Mutating a nanobody against ribosomal protein uL29

The target, large ribosomal subunit protein uL29 from Katanobacteria: MAKQKERLAELREKTADELQIQVAETTKDFLKRSVDRHFSDSVKSHVLRDMRKDRARMLTIRSEKLKDNN

The starting nanobody: QVQLQESGGGLVMTGGSLRLSCAVSGRTVEELSIAWFRQAPGKEREFVSGMLGYLDTTYSADSVKDRFTISRDKTKNTVYLQMNSLKPEDTAVYYCAADPEIPLFVSRRESQYDYWGQGTQVTVSS

Computed backbone of the complex, before any changes:
């Protein structure tokens, strides 16, 4: 709980451009893990779920930053 | 349960190179987010470089990103920090740290890392 709040705070410190780069990296990582899950015990379903949530959070924070860009 | 042991520190001349090792036990390096931090005398511990365990994606602090390279050897379950073009300002105790909850980005905050090594001293002389 506290660790997740700090993680969200760290995401909010990133610029919109940094968040876009991170979303792209997370998307690539997610796709690779999704394919590999059929062949590897090291890819767990909760990791894929958490990645989806974190990507959504990054996009939301980025959108907020673009609105504040006066 | 994760255990981390740093090694490879020492005394080196300005402009020299050094490779630090972080031996990992209890979990595989692919299951962890691993980062190097350092603490110079009289300063707070700061992020140096880190990597995600699944992809070989790495991130480094701006002050070191053209000089330091983080890597790993899955066979030895070990993470490395190759430090080139060393400067006196790089003098510090270097720590490796691990987060077993694999984050989707390399955190620069020490509070996000649950496991820590004992540290290895790097001293860069003029």
């Amino acid at each position: 709980m506290a660790k997740q709040k700090e993680r969200l705070a760290e995401l909010r410190e990133k610029t919109a451009d940094e968040l876009q780069i991170q979303v792209a990296e997370t998307t690539k990582d997610f796709l690779k893990r999704s394919v590999d899950r059929h062949f590897s015990d090291s890819v767990k379903s909760h990791v894929l779920r958490d990645m989806r949530k974190d990507r959504a959070r990054m996009l939301t924070i980025r959108s907020e930053k673009l609105k504040d860009n006066n | 349960q994760v255990q981390l042991q740093e090694s490879g520190g020492g005394l080196v001349m300005t402009g020299g190179s050094l490779r630090l090792s972080c031996a990992v036990s209890g979990r595989t390096v692919e299951e962890l987010s691993i980062a190097w931090f350092r603490q110079a005398p009289g300063k707070e511990r700061e992020f140096v470089s880190g990597m995600l365990g699944y992809l070989d994606t790495t991130y480094s602090a701006d002050s070191v990103k053209d000089r330091f390279t983080i890597s790993r050897d899955k066979t030895k379950n070990t993470v490395y920090l190759q430090m080139n073009s060393l400067k006196p300002e790089d003098t510090a105790v270097y720590y490796c740290a691990a987060d077993p909850e694999i984050p989707l980005f390399v955190s620069r905050r020490e509070s996000q890392y649950d496991y820590w090594g004992q540290g290895t001293q790097v001293t860069v002389s003029s």

The site is largely helical. The binder's CDR3 loop meets a charged stretch of the target, including Lys3, Glu6, Arg7 and Glu10, and reaches target Leu11, Gln22 and Asp54. Its CDR2 loop lies against target Asp29, Lys32, Arg33 and Asp36. Numbering is sequential along each chain, without an antibody scheme.

Every structure and outcome here is a computed prediction, with nothing measured in a lab. Each round is compared with the baseline, the best design so far, and its mutations, always in the binder, are judged together.

Round 1 tries p.Leu52Trp/p.Leu104Lys/p.Ser107Lys, which ranks worse. Binder Leu104 lay against target Asp54 and Ser107 hydrogen-bonded to target Glu10, while Leu52 had no steady partner. Lysines might seem suited to those acids, but the variant has no reliable placement from which to read contacts.

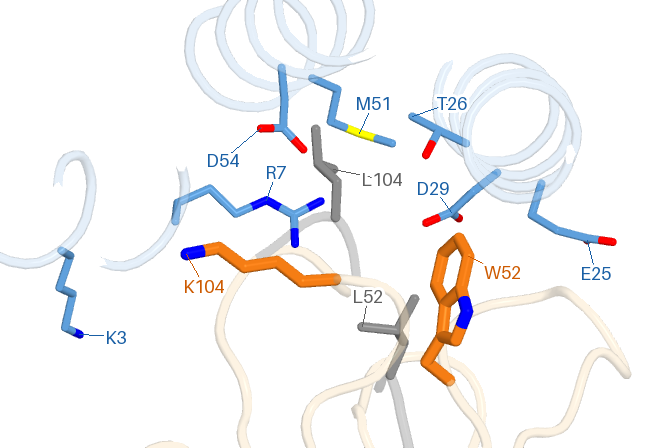
Mutations p.Leu104Lys/p.Leu52Trp with target Thr26, Met51 and Asp54; in all close-ups the old side chain is gray, the new one orange and target residues blue. In every panel, a dashed line is a polar contact in that particular model; the text follows the consensus of the predictions, so the two can differ.

In round 2, p.Leu55His/p.Glu101Gln/p.Phe105Asp comes out behind in the prediction, again without a dependable pose. Binder Phe105 rested among target Arg7, Glu10, Leu11, Lys14 and Gln22. A short, charged aspartate probably cannot cover that surface, though the other mutations may contribute.

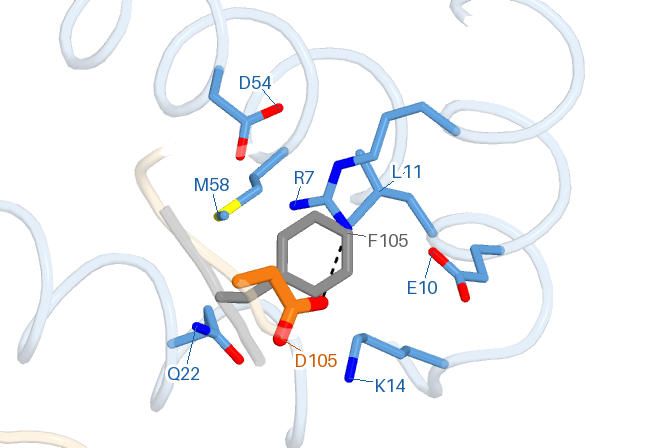
Mutation p.Phe105Asp with target Arg7, Leu11 and Lys14.

Round 3, p.Leu104Pro/p.Ser111Val/p.Gln112Tyr, is computed to be unfavorable, and its placement is uncertain. Binder Ser111 and Gln112 both hydrogen-bonded to target Glu6. Valine has no side-chain hydroxyl to do so, and proline may constrain the loop.

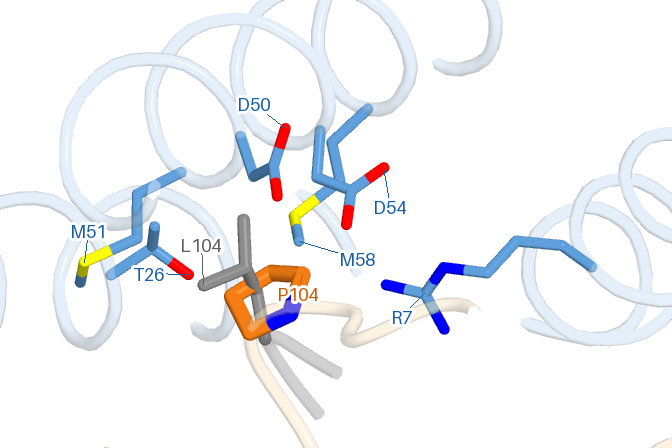
Mutation p.Leu104Pro with target Thr26, Met51 and Asp54.

With p.Tyr54Phe/p.Ser107Leu/p.Arg109Lys in round 4, the modelled interface deteriorates. The mutations remove the hydroxyls of binder Tyr54 and Ser107, which hydrogen-bonded to target Asp36 and Glu10, and alter the partner of target Glu13. Without a trustworthy pose, the cause stays open.

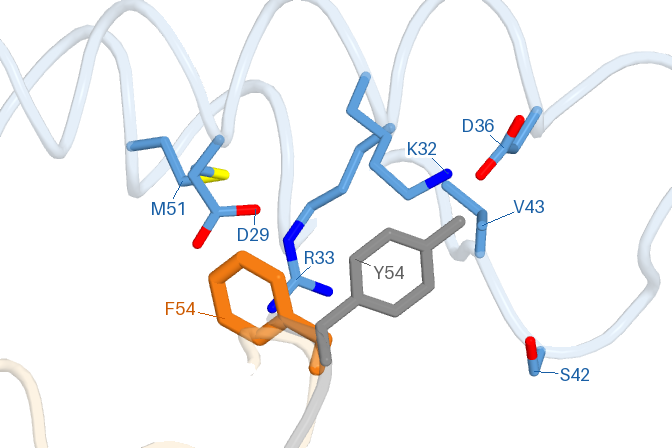
Mutation p.Tyr54Phe, laid onto the earlier pose, with target Lys32, Arg33 and Asp36.

Round 5 introduces p.Asp56Thr/p.Leu104Met, which ranks far better and becomes the baseline. Binder Asp56 had no stable contact, whereas Thr56 hydrogen-bonds to target Asp29 through both side chain and backbone. In CDR3, Met104 extends the leucine's contact with target Asp54 to Thr26, Met51, Arg55 and Met58. Binder Leu55, Ile102 and Phe105 also gain nonpolar contacts. Plausibly, threonine removes an acid from beside an acid while flexible methionine fits between the helices.

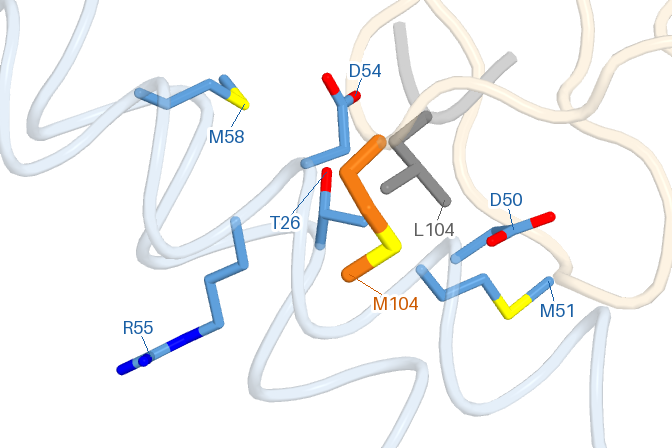
Mutation p.Leu104Met with target Thr26, Met51, Asp54, Arg55 and Met58.

In round 6, p.Leu52Phe/p.Glu101Gly ranks worse. Binder Leu52 only grazed target Thr26, and Glu101 grazed target Lys3; neither replacement keeps a steady contact. Such faint losses explain little.

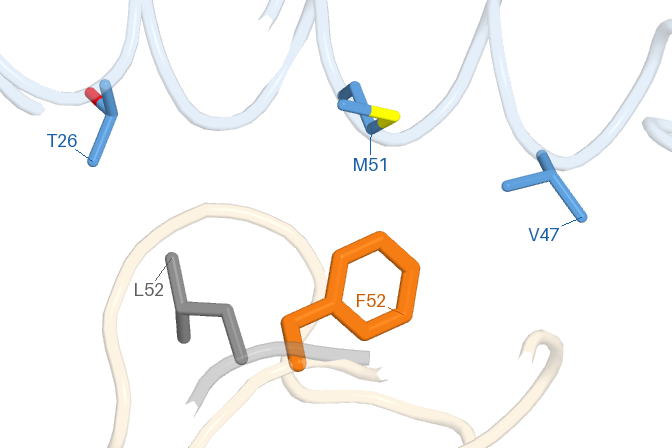
Mutation p.Leu52Phe with target Thr26, Val47 and Met51.

Round 7, p.Thr56Gln/p.Tyr59Trp/p.Ser111Asn, falls behind in the prediction. Binder Gln56 loses the hydrogen bonds to target Asp29, as does neighboring Thr57, and Asn111 gives up the bond to target Glu6. Binder Trp59 merely brushes target Gln22. Glutamine is polar too, but may be too long to replace threonine here.

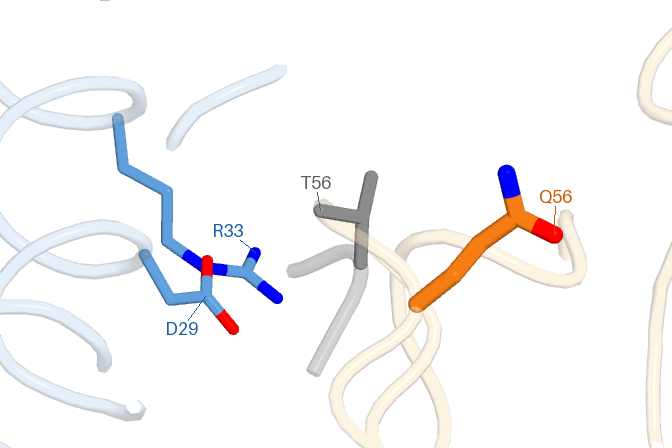
Mutation p.Thr56Gln with target Asp29 and Arg33.

Round 8 brings p.Leu52Pro/p.Phe105Asn/p.Ser107Ile and ranks far worse, with no reliable pose. The binder loses both the ring that covered target Leu11 and Met58 and the hydroxyl that bonded to target Glu10. Putting a polar group on a greasy patch and a greasy one beside an acid probably suits neither.

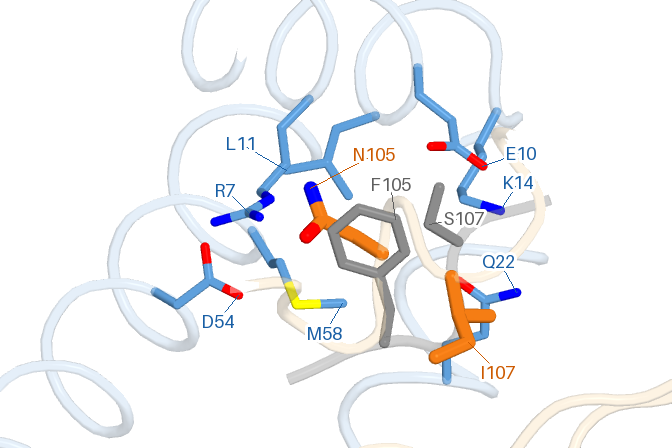
Mutations p.Phe105Asn/p.Ser107Ile, laid onto the earlier pose, with target Glu10, Leu11 and Met58.

For p.Leu52Phe/p.Tyr54His/p.Phe105Ala in round 9, the modelled interface deteriorates sharply and placement is again uncertain. Binder Tyr54 had settled against target Val43 and Val47, where histidine would be smaller and more polar. Alanine likely leaves most of the space at binder position 105 empty.

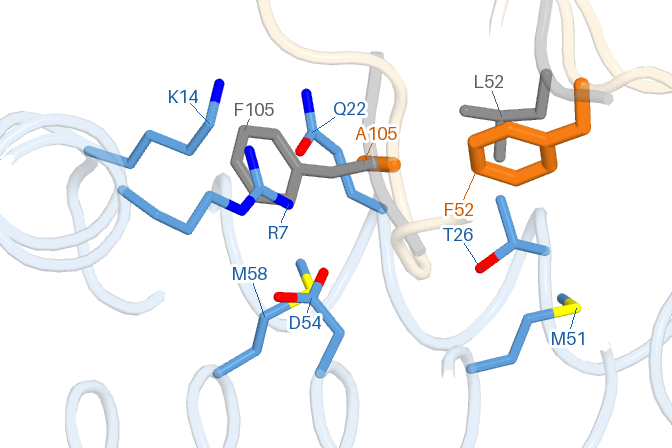
Mutations p.Phe105Ala/p.Leu52Phe with target Lys14, Gln22, Thr26 and Met58.

Round 10, p.Ile102Val/p.Pro103Arg/p.Arg108Thr, comes out ahead in the prediction and is carried forward. Binder Val102 touches target Val47 and Asp50 as well as the isoleucine's partner, Met51. Binder Thr108 keeps the backbone bond to target Glu10 while removing a positive charge near target Lys14, which may ease repulsion. Yet binder Arg103, lying against target Arg7 as proline did, brings like charge near Arg7 and Lys3, so its own contribution is unclear.

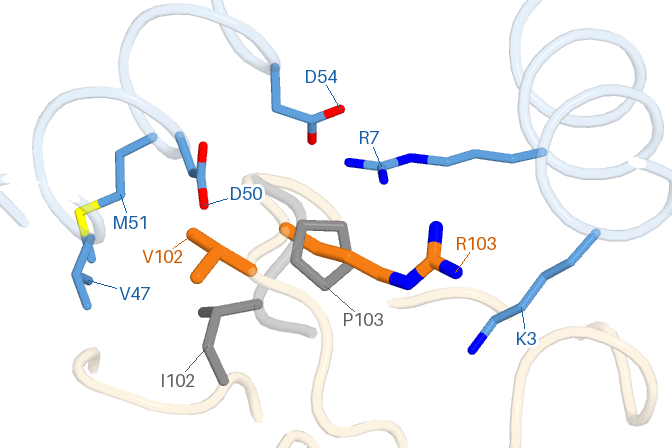
Mutations p.Ile102Val/p.Pro103Arg with target Arg7, Val47, Asp50 and Met51.

In round 11, p.Leu55Phe/p.Asp99Glu is computed to be unfavorable. Binder Glu99 preserves the salt bridge to target Lys3. Binder Phe55 keeps the leucine's contacts with target Asp29, Phe30 and Met51 and adds Thr26, but binder Thr57 loses Thr26. The ring may simply displace a neighbor.

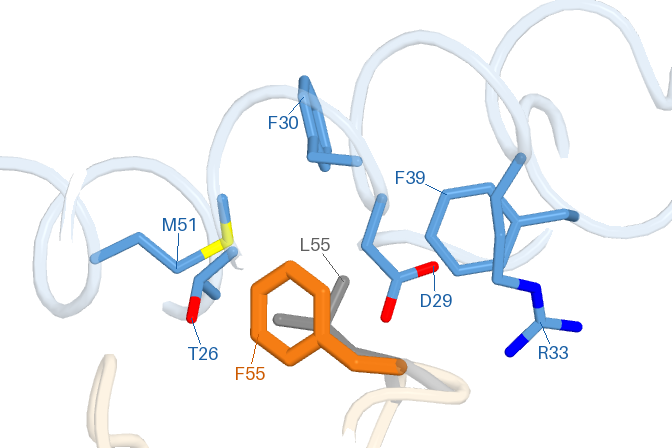
Mutation p.Leu55Phe with target Thr26, Asp29, Phe30 and Met51.

Round 12 tests p.Asp99Thr/p.Phe105Leu/p.Ser111Tyr, and the modelled interface improves, giving a new baseline. Binder Leu105 retains the ring's packing on target Leu11, Lys14 and Met58, adds Gln22, and bonds through its backbone to target Arg7. Binder Tyr111 trades a hydrogen bond to target Glu6 for broad contact with Ala2, Lys3 and Glu6, and binder Arg103 now pairs with target Asp54. These gains apparently outweigh the lost salt bridges from binder Asp99 to target Lys3 and from binder Glu101 to target Arg7.

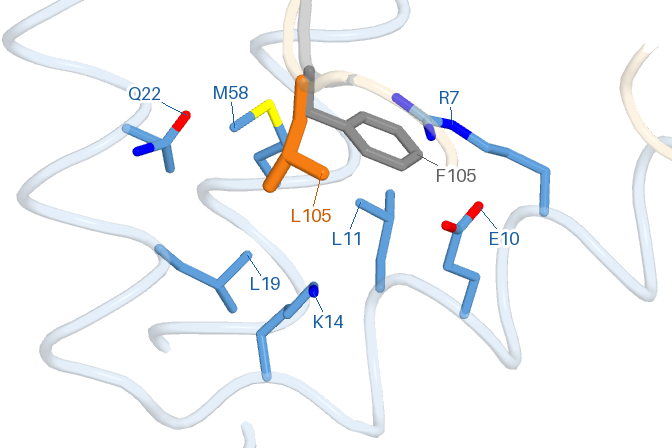
Mutation p.Phe105Leu with target Arg7, Leu11, Lys14, Gln22 and Met58.

Round 13, p.Ser33Thr/p.Thr99Ser/p.Tyr111Ser, ranks worse. Binder positions 33 and 99 have little or no contact either way. Ser111 regains its bond to target Glu6 but forfeits the ring's packing, and binder Gln112 loses its own bond to Glu6. This suggests that covering the start of the target helix matters more than serine's bond.

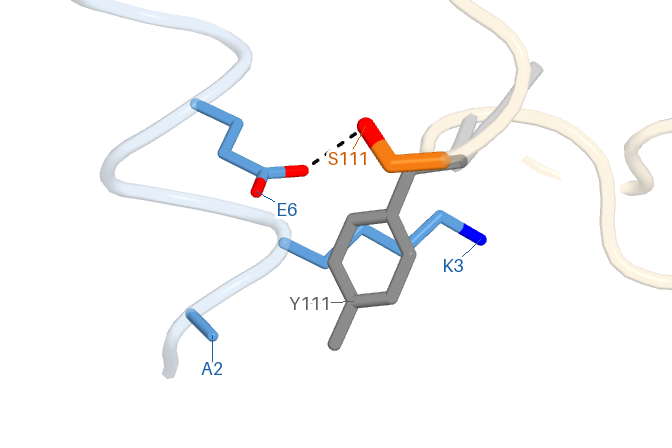
Mutation p.Tyr111Ser with target Ala2, Lys3 and Glu6.

With p.Arg103Leu/p.Asp114Gly in round 14, the ranking is about level, and the baseline stays. The binder loses salt bridges to target Asp54 and Lys3. However, Leu103 sheds the like-charge proximity to target Arg7 and Arg57, and binder Glu101 takes over pairing with Lys3, so the effects may cancel.

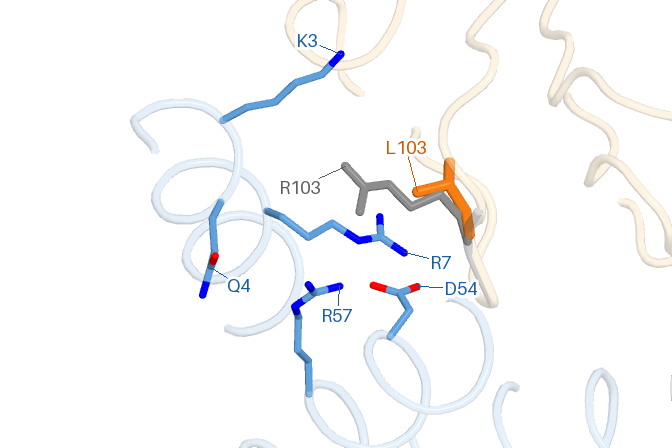
Mutation p.Arg103Leu with target Arg7, Asp54 and Arg57.

Round 15, p.Leu55Met/p.Ser107Glu/p.Tyr111Phe, lands far behind in the prediction. Binder Phe111 keeps the tyrosine's packing, and Met55 exchanges target Asp29 for Thr26. Binder Glu107 gains a salt bridge to target Arg7 but puts negative charge beside Glu10, the serine's former partner. That repulsion is a plausible cause, and binder Leu105 also loses its backbone bond to Arg7.

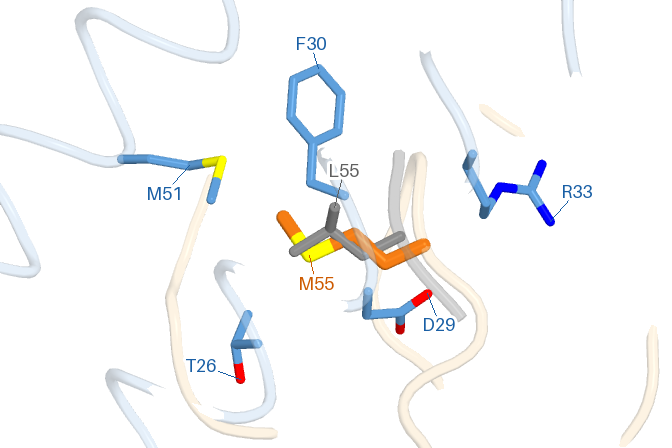
Mutation p.Leu55Met with target Thr26, Asp29, Phe30 and Met51.

In round 16, p.Arg103Lys/p.Leu105Phe/p.Thr108Arg is computed to be strongly unfavorable. Binder Lys103 misses target Asp54, Phe105 lacks the backbone bond to target Arg7, and Arg108 returns positive charge near target Lys14. Binder Tyr54 and Leu55 also leave target Met51, hinting that CDR3 changes can unseat CDR2.

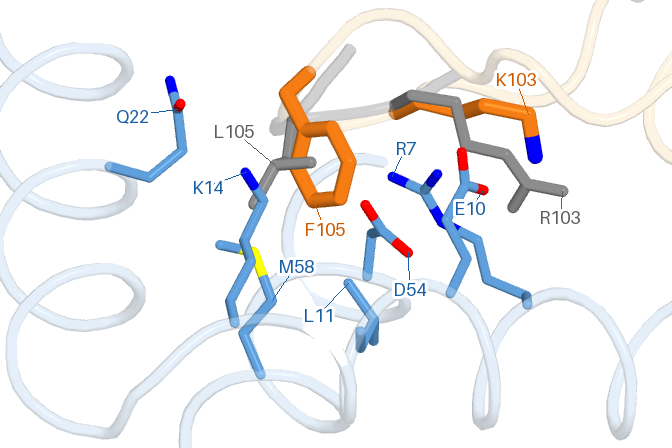
Mutations p.Leu105Phe/p.Arg103Lys with target Arg7, Leu11, Lys14 and Asp54.

Round 17 combines p.Pro100Gly/p.Leu105Phe/p.Tyr111Ser and ranks far worse. Binder Phe105 again lacks the bond to target Arg7, Ser111 bonds to target Glu6 in place of the ring's packing, and Arg103 loses target Asp54. Binder position 100 has no steady contact either way, but glycine may loosen the loop.

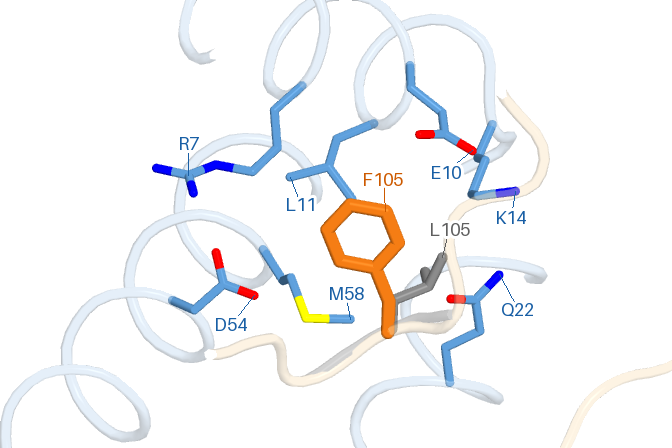
Mutation p.Leu105Phe with target Arg7, Leu11, Gln22 and Met58.

With round 18's p.Leu55Val/p.Val102Phe/p.Ser107Tyr, the modelled interface deteriorates greatly, leaving no dependable pose. Binder Leu55 and Val102 both lay against target Met51, and Ser107 bonded to target Glu10. Shortening the first may leave a gap, while rings at the others may crowd the target.

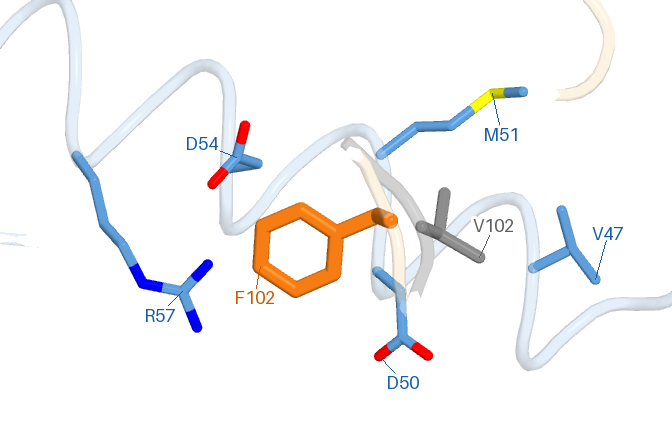
Mutation p.Val102Phe, laid onto the earlier pose, with target Val47, Asp50 and Met51.

Round 19, p.Arg103Lys/p.Tyr111Ser/p.Asp114Glu, comes out far behind in the prediction. Binder Glu114 keeps the salt bridge to target Lys3, but Lys103 touches target Asp54 without forming one, and Ser111 contacts only target Glu6. Binder Tyr54 also slips off target Met51. Chemically conservative swaps can evidently accompany a large predicted loss, though the missing ring may share responsibility.

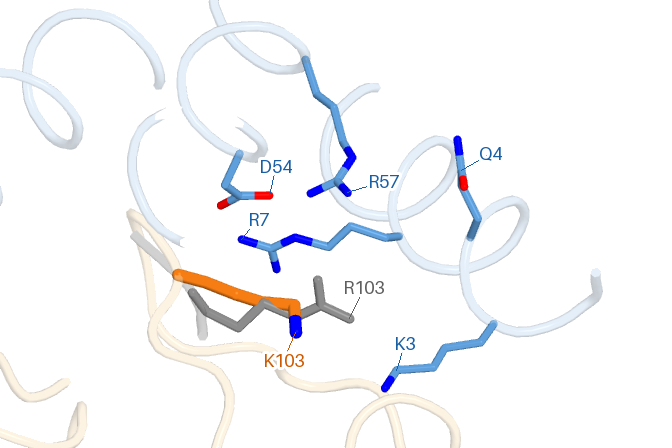
Mutation p.Arg103Lys with target Arg7, Asp54 and Arg57.

The best design is the baseline from round 12, which carries the mutations of rounds 5, 10 and 12. It ranks far better than the start and has a confidently predicted interface.

Its sequence: QVQLQESGGGLVMTGGSLRLSCAVSGRTVEELSIAWFRQAPGKEREFVSGMLGYLTTTYSADSVKDRFTISRDKTKNTVYLQMNSLKPEDTAVYYCAATPEVRMLVSTREYQYDYWGQGTQVTVSS

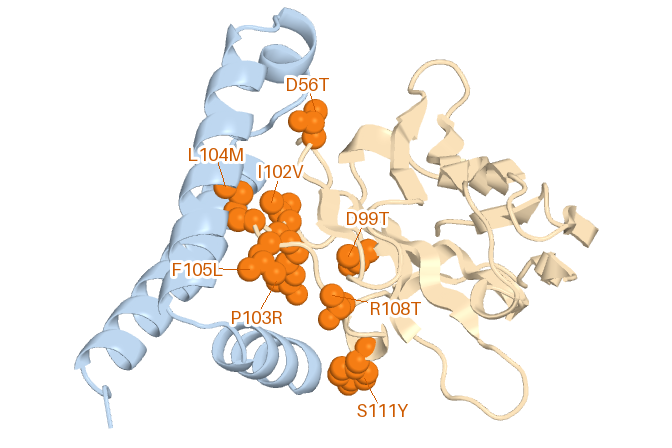
The final complex, with the target pale blue, the binder pale orange and side chains that differ from the start as orange spheres.

Against this target, the predictions favor a nonpolar center of moderately sized side chains. Binder Leu55, Val102 and Met104, joined by Tyr54, gather around target Met51, while binder Leu105 covers target Leu11 and Met58. At the edge, they favor an aromatic ring at binder position 111 across target Ala2, Lys3 and Glu6.

Around that center, they favor small hydroxyl side chains facing acids: binder Thr56 and Thr57 at target Asp29, and binder Ser107 at target Glu10. Binder Arg109 pairs with target Glu6 and Glu13, while the salt bridges of binder Arg103 and Asp114 appear dispensable when exchanged together.

The predictions disfavor tiny or polar residues at binder position 105, larger or charged ones at 107, positive charge at 108 beside target Lys14, and replacing Leu55 or Leu52. Because every mutation was tested in combination, these preferences remain inferences, and whether any design really binds is unknown.